The target was bacterial shikimate kinase.

Target sequence: MTIFLCGFMGCGKTTVGEILAKQLGLPLIDTDAYIVEQEGRSIPEIFAQEGEPYFRKVEAQAIRTLCTKNAVIACGGGAMLNPDSAAYARENGAVVLLNESFDTCYARIQGDTNRPIVQRSTKEELHQLFDQRAGIYRAHASHVVDGGVSPEQMAERVAAAVQ

Starting nanobody (VHH), numbered sequentially like the target: QVQLQESGGGLVQPGGSLRLSCAASGFTDSIDEMGWFRQAPGKEREFVAASTRSTGRTNYADSVKGRFTISTDNAKNTVYLQMNSLNSGDTAVYYCAAALPRPYDDDYGNDWDYWGQGTQVTVSS

The two are predicted to dock like this:
């Protein structure tokens, strides 16, 4: 059983994923960490050396490979925007959107001053990105779990939805 | 493959000024962002200031706004931190940091990629 968690950055994929994985007795696999392991270089290095189209191809291949795992998968924010990846993941597992509001996601991003993206992007630029992607996440998901509740409640709702 | 070397730290009296420098060497053409962090004894490392090459933007922690100014010399791959009106709360080891370009929407690798060894700033009466 493969459960992919998707959503905008700051939506809680890792936090909810950790709780869900413990509840189900499954490992948590982060797609970006998986890619780093396979490529032997960091995501920023891949971007700088190869560019975004190459990264997106590697990301799509990682999703296909991870469908063979019995795990909770915390997806990078762009992973389930690819319609072919999402369709494959829905057929071979579950794709669950953590549907948090922009304000909640932004508050979490803004609070992490160790993130370079906090330093380079305006709120308005991030809101535009959120809005561009919101319909795509929903259309590509098997299940939508609404935010505004605790990570523990989110994990419980995800577990109920995929059962 | 990027090395960062801070300089300009030292002992200064309250109300005084210091200018920190950080020179980047190695594979520097891809650096998009340079910034400063500081860590006082027994405290968490905290953000001070950053400059983003691709956007031309600068950002400052609230505690230093109006007193500190970040600037760059791209020809020398150097970032500066002009620190004015220093007080005892500014005493810390100051670290230079640099970041490569990355996807805006990815959570992985959202830490800074390269760090210097730090330079001590001490503000004492």
């Amino acid at each position: 059983m493969t459960i992919f968690l998707c959503g905008f950055m700051g939506c809680g994929k890792t936090t909810v994923g950790e709780i869900l994985a413990k509840q189900l007795g499954l490992p948590l696999i982060d797609t970006d960490a998986y890619i780093v392991e396979q490529e032997g270089r960091s995501i920023p290095e891949i971007f700088a050396q190869e560019g975004e189209p190459y990264f997106r191809k590697v990301e799509a291949q990682a999703i296909r490979t991870l469908c063979t795992k019995n795990a909770v998968i915390a997806c990078g924010g762009g992973a389930m925007l690819n319609p072919d990846s999402a369709a494959y993941a829905r057929e071979n597992g579950a794709v669950v959107l953590l549907n948090e509001s922009f304000d909640t996601c932004y508050a979490r991003i803004q609070g992490d001053t160790n993130r370079p993206i906090v330093q380079r992007s305006t709120k308005e630029e991030l809101h535009q990105l959120f809005d561009q992607r919101a319909g795509i996440y929903r259309a590509h998901a098997s299940h939508v779990v609404d935010g505004g509740v605790s990570p523990e409640q989110m994990a419980e709702r995800v577990a109920a939805a995929v059962q | 493959q990027v090395q960062l070397q801070e300089s300009g730290g030292g002992l200064v009296q309250p109300g005084g000024s210091l200018r920190l420098s950080c020179a980047a060497s190695g594979f520097t053409d891809s650096i998009d962002e340079m910034g400063w962090f500081r860590q006082a004894p027994g405290k968490e490392r905290e953000f001070v200031a950053a400059s983003t090459r691709s956007t031309g933007r600068t950002n400052y922690a609230d505690s230093v706004k109006g007193r500190f100014t970040i600037s760059t010399d791209n020809a020398k791959n150097t970032v500066y931190l002009q620190m004015n009106s220093l007080n005892s709360g500014d005493t810390a080891v100051y670290y230079c940091a640099a970041a490569l370009p990355r996807p805006y929407d990815d959570d992985y690798g959202n830490d800074w990629d390269y760090w210097g060894q730090g330079t001590q700033v001490t503000v004492s009466s």

Everything said here about structures and binding outcomes came from computational prediction, not measurement.

## Trial 1

With D105T and D113A, both in CDR3, the binder would be expected to bind more weakly than the starting design. The mutations removed two negative charges, but neither design could be placed reliably on the target, so no contact explained the difference. The starting design remained the running best.

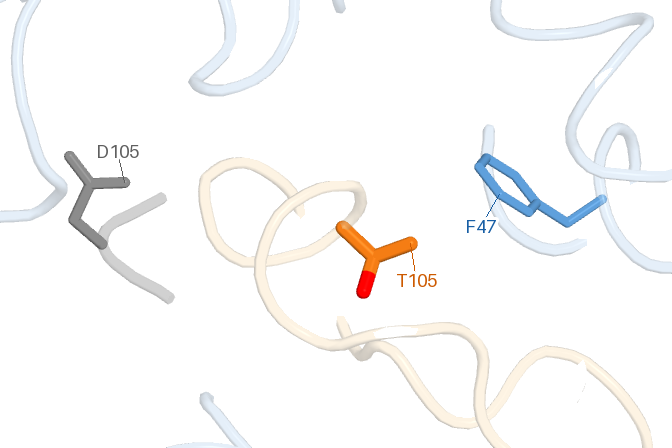
D105T near target Phe47, with the old binder laid onto the new pose; in close-ups, old side chains are gray, new ones orange and target residues blue. Only one of the repeated predictions is pictured each time, with dashes for its possible hydrogen bonds; some don't hold up in repeat predictions, and the text doesn't count them.

## Trial 2

In silico, P103S and N110D left affinity about unchanged. These CDR3 mutations replaced a rigid proline and added a negative charge, but the pose stayed uncertain and neither was kept.

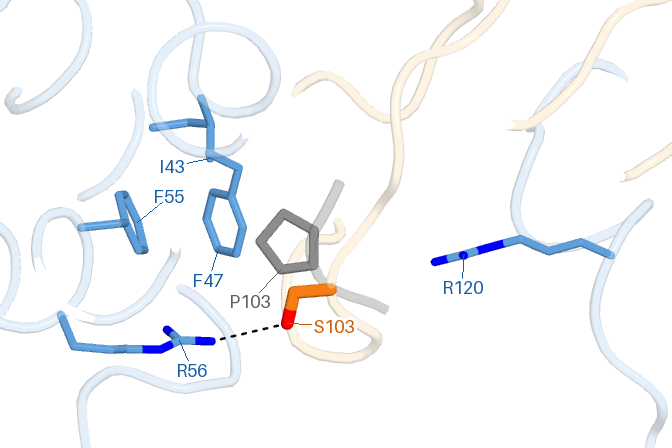
P103S with target Ile43, Phe47, Phe55, Arg56 and Arg120.

## Trial 3

Engineered into the running best, E33L in CDR1 and W112Y in CDR3 tightened predicted binding. A credible pose now emerged. Leu33 packed against target Pro116 and Arg120, while Tyr112 rested on Pro116 and hydrogen-bonded to target Gln119. Leucine plausibly suited the nonpolar proline ring better than glutamate had, and tyrosine offered both a ring and a hydroxyl. Their separate contributions were unknown, and both were carried forward.

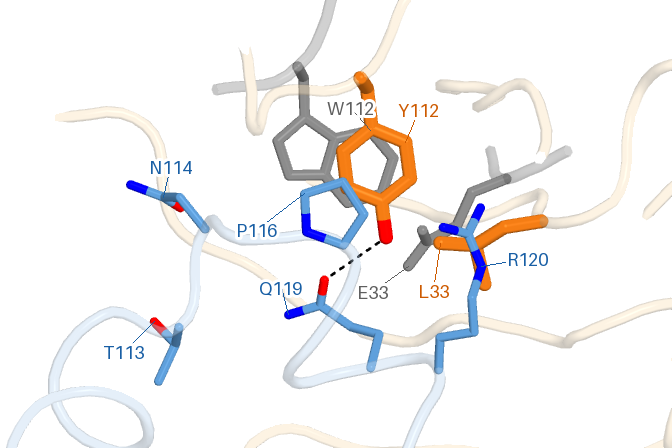
W112Y and E33L with target Pro116, Gln119 and Arg120.

## Trial 4

The CDR3 pair D107R and N110D was a probable wash in the model. Asp107 had formed a salt bridge with target Arg115, whereas Arg107 hydrogen-bonded to target Thr14. Asn110 had only packed against Arg115, but Asp110 took over the salt bridge and added packing and a backbone hydrogen bond at target Ile117. Arg115 thus retained an acidic partner, which may explain the even result. Neither mutation was kept.

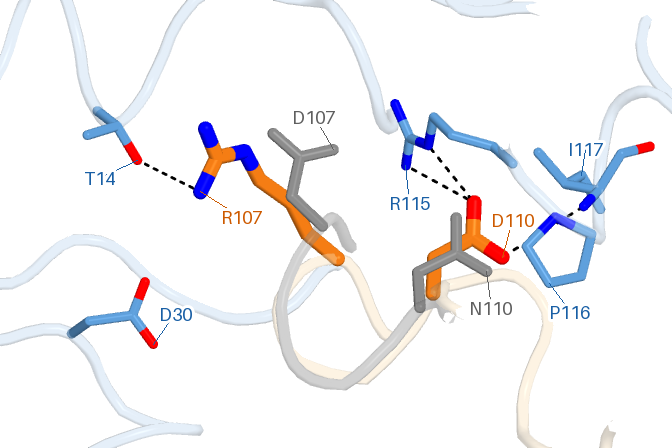
N110D and D107R with target Thr14, Arg115, Pro116 and Ile117.

## Trial 5

With D106V and N110E in CDR3, the binder was predicted to bind more tightly. Asp106 had paired with target Lys13 and touched Gly76; Val106 instead lay against target Ile43 and Phe55, a natural setting for a hydrophobic side chain. Glu110 kept the contact with target Arg115, extended it to Pro116 and hydrogen-bonded to the Ile117 backbone. Binder Asp105 and Asp107 also gained contacts. Together these apparently outweighed the lost salt bridge, and both mutations entered the running best.

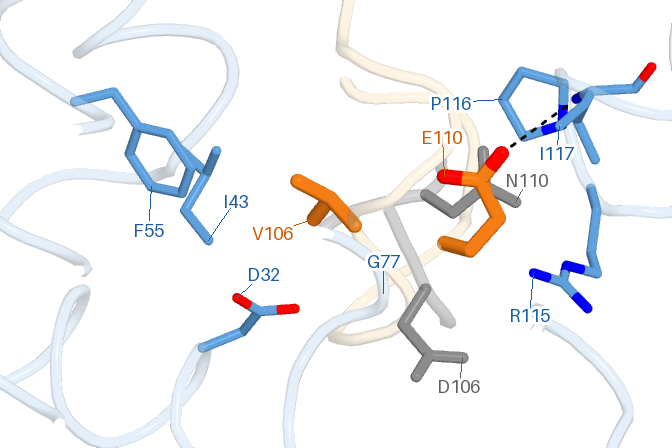
D106V and N110E with target Ile43, Phe55, Arg115, Pro116 and Ile117.

## Trial 6

According to the prediction, S54R in CDR2 and P103E in CDR3 made the binder much worse at holding the target. Position 54 had no persistent contact before or after. Pro103 had packed on target Phe47, whereas Glu103 found no steady partner, and binder Asp107 lost target Met9. These nonpolar losses may have outweighed gains elsewhere, including a salt bridge from binder Glu110 to target Arg115. The pair was dropped.

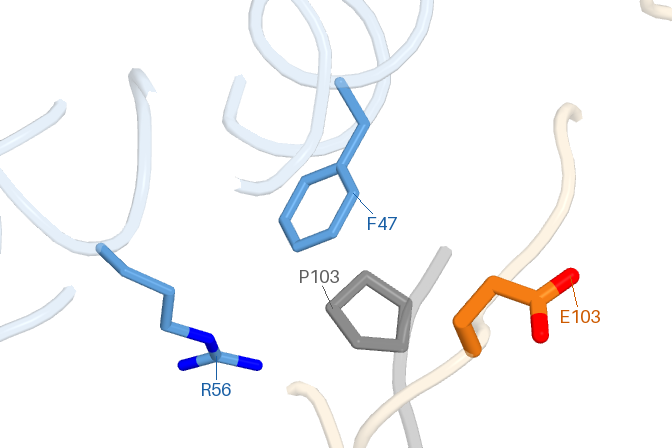
P103E with target Phe47 and Arg56.

## Trial 7

One would expect S54R combined with D105P in CDR3 to bind far more weakly than the running best. Asp105 had formed salt bridges with target Arg56 and Arg133 and hydrogen bonds to the backbone of Gly77 and Gly78. Proline, lacking both a charge and a backbone NH, packed on target Met9 and Leu129 instead. Binder Val106 also lost target Ile43, and Arg54 again had no steady partner. In this setting, the new packing seemingly could not replace the polar network. The running best was unchanged.

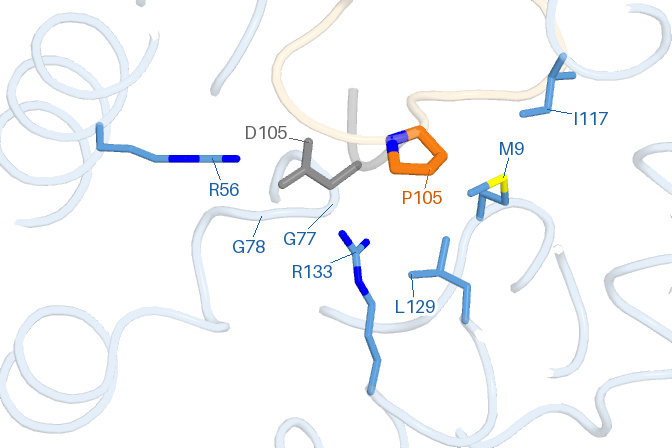
D105P with target Met9, Arg56, Gly77, Gly78, Leu129 and Arg133.

## Trial 8

In silico, S54R with A99W in CDR3 lowered affinity. Ala99 had touched target Pro116, and the larger Trp99 reached Arg120 as well. However, Arg54 now lay near the like-charged Arg120, and a backbone hydrogen bond between binder Leu100 and that residue disappeared. Repulsion may have contributed, although a similar close approach by binder Arg102 was relieved. The variant was set aside.

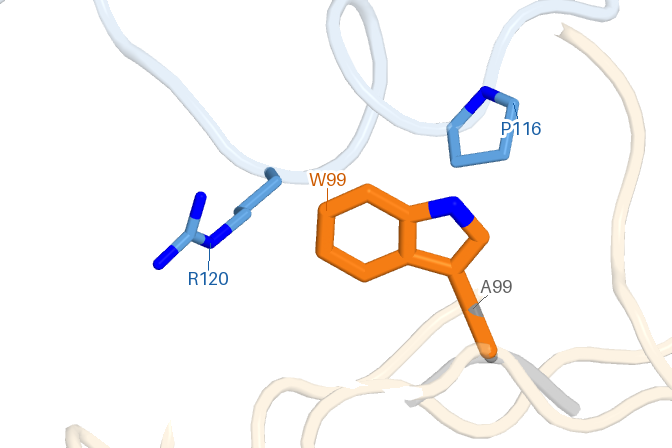
A99W with target Pro116 and Arg120.

## Trial 9

Engineered into the running best together, S54R, A99W, P103E and D105P tightened predicted binding. The pose shifted, and Trp99 covered target Pro116, Ile117 and Arg120. Glu103 gave up proline's packing on target Phe47 but made backbone hydrogen bonds with target Glu52 and Arg133, despite sharing the charge of Glu52. Pro105 again traded the aspartate's polar network for Met9 and Leu129, while Arg54 had no steady contact. Elsewhere, binder Arg102 took over target Phe47, binder Tyr104 gained a backbone hydrogen bond with Glu52, and some contacts with target Asn114 and Gln119 were lost.

Each mutation had appeared in an unfavorable pair, so the benefit probably depended on the combination and its altered pose. All four were carried forward.

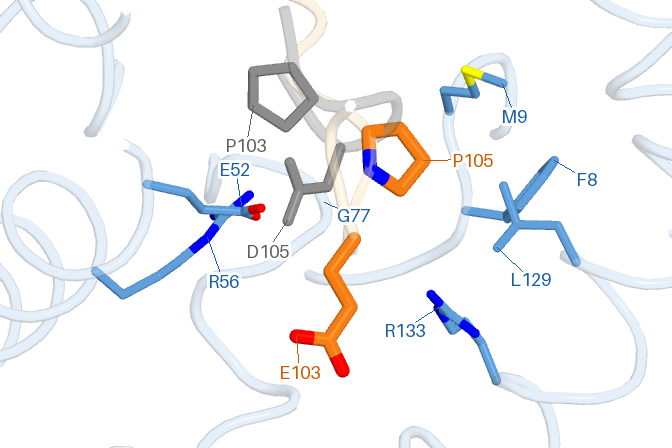
D105P and P103E with target Met9, Glu52, Arg56, Leu129 and Arg133.

## Trial 10

For P105I and D113I in CDR3, the prediction was a severe impairment. Pro105 had packed on target Met9 and Leu129, whereas Asp113 had only grazed target Pro44, Phe47 and Ala48. The variant had no reliable pose and was discarded. Since isoleucine is also nonpolar, proline's restraint on the loop may have mattered, but D113I could not be excluded as the cause.

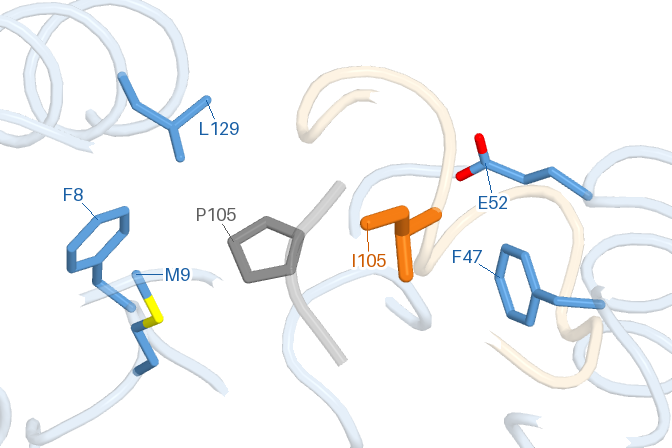
P105I with target Met9 and Leu129, the variant laid onto the earlier pose.

## Trial 11

With Y104S and D111N in CDR3, the binder was modelled to bind far more loosely. Tyr104 had packed against target Arg56, Gly78, Leu81 and Arg133 and made backbone hydrogen bonds with Glu52 and Arg56. Asp111 had been peripheral. No dependable pose remained, and the pair was rejected. Serine could not fill the space of an aromatic ring, making Y104S the likelier cause, though it was not tested alone.

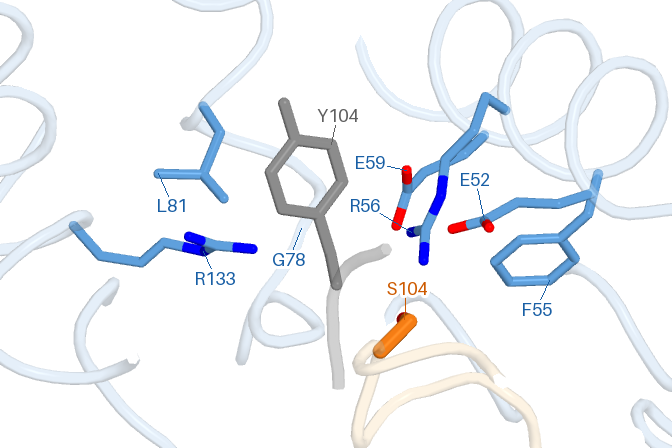
Y104S with target Glu52, Arg56, Gly78, Leu81 and Arg133, the variant laid onto the earlier pose.

## Trial 12

According to the prediction, L33Y in CDR1 with P105F, G109V and Y114T in CDR3 made the binder much worse at holding the target. Bulky rings replaced Leu33, which had packed on target Pro116 and Arg120, and Pro105. Valine replaced a flexible glycine at the interface edge, and threonine removed a tyrosine that had packed on and hydrogen-bonded to target Ala48. The variant could not be placed with confidence, leaving the cause unresolved, and was dropped.

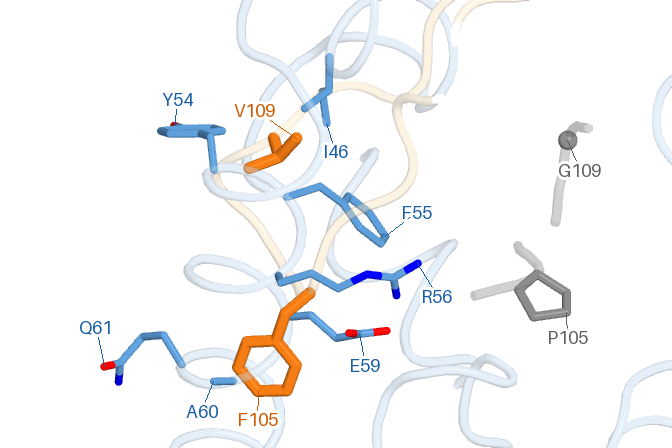
P105F and G109V with target Ile46, Tyr54, Phe55 and Arg56, the variant laid onto the earlier pose.

## Trial 13

One would expect the CDR3 mutations P101K, E103Q, V106D and E110D to weaken binding greatly. Val106 had packed on target Ile43, Phe47 and Phe55; Asp106 left this patch for Met9 and a salt bridge with Arg133. The shorter Asp110 kept the salt bridge to target Arg115 but lost glutamate's packing and its hydrogen bond to Ile117. Gln103 retained the backbone hydrogen bond with target Glu52 but not with Arg133, and position 101 remained marginal. As in trial 5, packing at 106 and 110 appeared more valuable than an extra salt bridge. None of the mutations was kept.

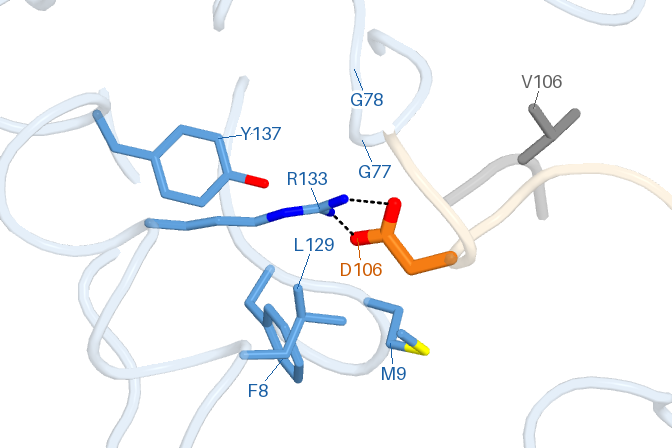
V106D with target Met9, Gly77, Gly78 and Arg133, the old binder laid onto the new pose.

## Trial 14

In silico, L33M in CDR1 with E103I in CDR3 sharply lowered affinity. Met33 kept leucine's contacts and added target Gln119. Ile103 packed on target Glu52, removing the like-charge pairing but also the backbone hydrogen bonds with Glu52 and Arg133. The pose shifted, costing binder Trp99, Tyr104 and Pro105 their respective contacts with target Ile117, Glu52 and Leu129. A displaced CDR3 probably accounted for the decline, and the running best stood.

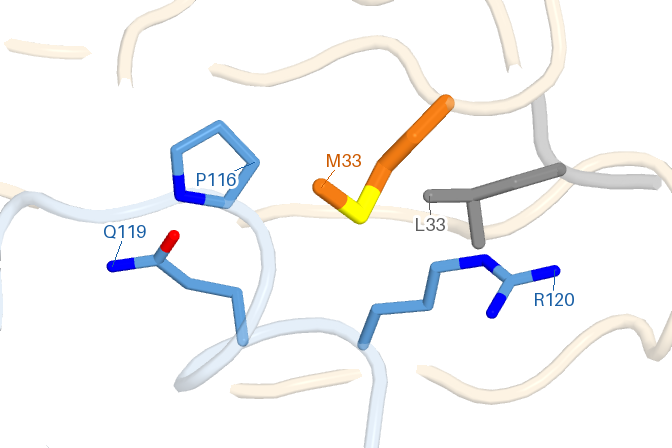
L33M with target Pro116, Gln119 and Arg120.

## Trial 15

Engineered into the running best, D32Y in CDR1 and D107P in CDR3 greatly loosened predicted binding. Binder Asp32 had formed a salt bridge with target Arg120, and Asp107 had bridged target Lys13 and Arg115 while touching Met9. Neither replacement could pair with these positive charges, which may be why no convincing pose was found. Both were rejected.

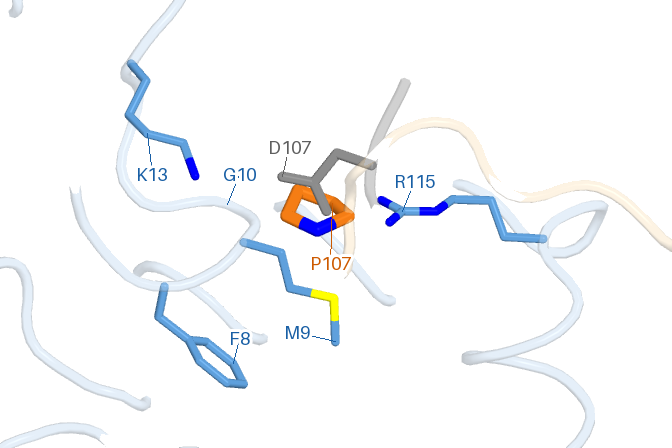
D107P with target Met9, Lys13 and Arg115, the variant laid onto the earlier pose.

## Trial 16

The CDR3 pair P105V and E110I was computed to be a major impairment. The model could no longer settle on a pose. Isoleucine could supply neither the salt bridge to target Arg115 nor the side-chain hydrogen bonding of glutamate, and valine lacked proline's backbone restraint. Either change could have been responsible, and neither was retained.

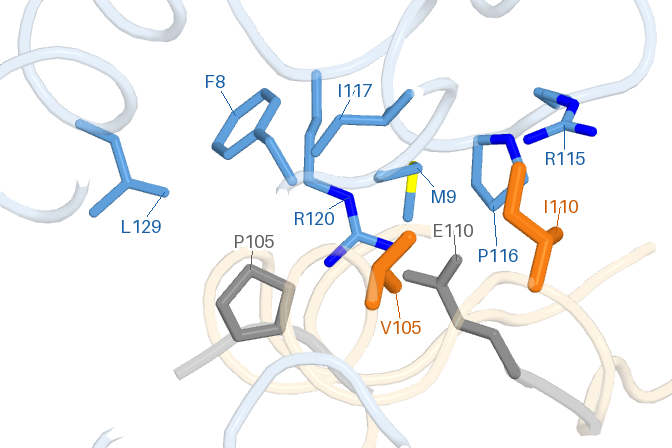
E110I and P105V with target Met9, Arg115, Pro116, Ile117 and Leu129.

## Trial 17

With P105L and Y112Q in CDR3, the binder was predicted to bind much more loosely. Tyr112 had packed on target Pro116 and Gln119 and hydrogen-bonded to the latter. Glutamine kept a polar group but no ring, and Pro105 was again removed. With the pose unresolved, the effects could not be separated, and the variant was discarded.

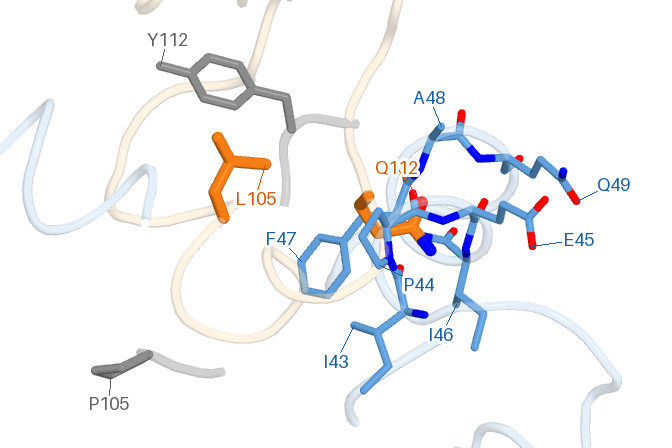
P105L and Y112Q with target Ile43, Pro44, Phe47 and Ala48, the variant laid onto the earlier pose.

## Trial 18

According to the prediction, L100I, P105L, D111N and Y112F, all in CDR3, left the binder far worse at holding the target. In a shifted pose, Leu105 lay on target Phe55 instead of Met9 and Leu129. Phe112 retained target Pro116 but, lacking the hydroxyl, lost the hydrogen bond to Gln119. Ile100 packed on target Phe47 and Ala48, where leucine had only brushed Phe47, and position 111 stayed peripheral. Binder Trp99 and Tyr104 also lost contacts, suggesting that the loop no longer fitted as before. The mutations were not kept.

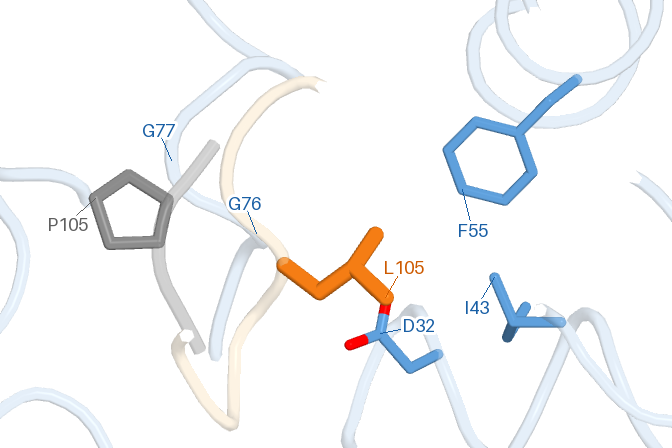
P105L with target Ile43 and Phe55, the old binder laid onto the new pose.

## Final design and target preferences

The best design overall came from trial 9 and carried E33L, S54R, A99W, P103E, D105P, D106V, N110E and W112Y. Its interface was modelled with confidence, and its predicted binding was far better than that of the starting design.

Final sequence: QVQLQESGGGLVQPGGSLRLSCAASGFTDSIDLMGWFRQAPGKEREFVAASTRRTGRTNYADSVKGRFTISTDNAKNTVYLQMNSLNSGDTAVYYCAAWLPREYPVDYGEDYDYWGQGTQVTVSS

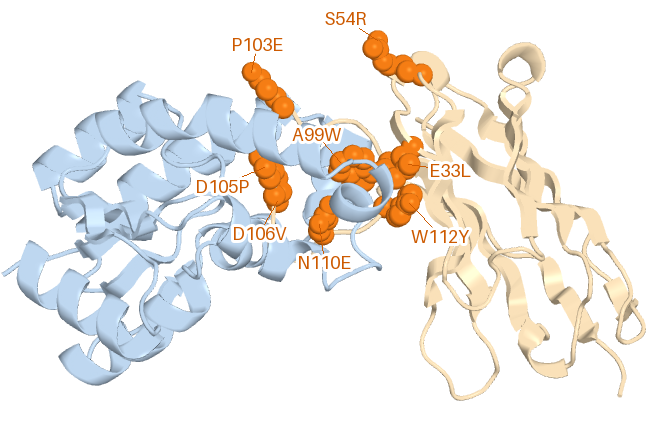
The final complex, with the target pale blue, the binder pale orange and side chains that differ from the start as orange spheres.

The predictions favored an interface carried mainly by CDR3, although no mutation was tested alone. Around target Pro116 to Arg120, they favored leucine at binder position 33, tryptophan at 99 and a hydrogen-bonding tyrosine at 112. Within the loop, they favored tyrosine at 104 against target Arg56, Leu81 and Arg133, proline at 105 against Met9 and Leu129, and a small hydrophobic residue at 106 against Ile43, Phe47 and Phe55. Acidic residues at binder positions 32, 107 and 110 matched target Arg120, Lys13 and Arg115, with the longer glutamate preferred at 110. Binder Arg57 supplied a salt bridge to target Glu125 but was never varied.

Trp99, Glu103 and Pro105 were favored only as a set with Arg54, which had no steady contact itself. Once that set was in place, every variant replacing Pro105 with another nonpolar residue fared far worse. The predictions also argued against removing the acids that faced the target's basic residues, shrinking Tyr104, placing a charge at 106, or gaining a local contact at the expense of the fit of CDR3 as a whole.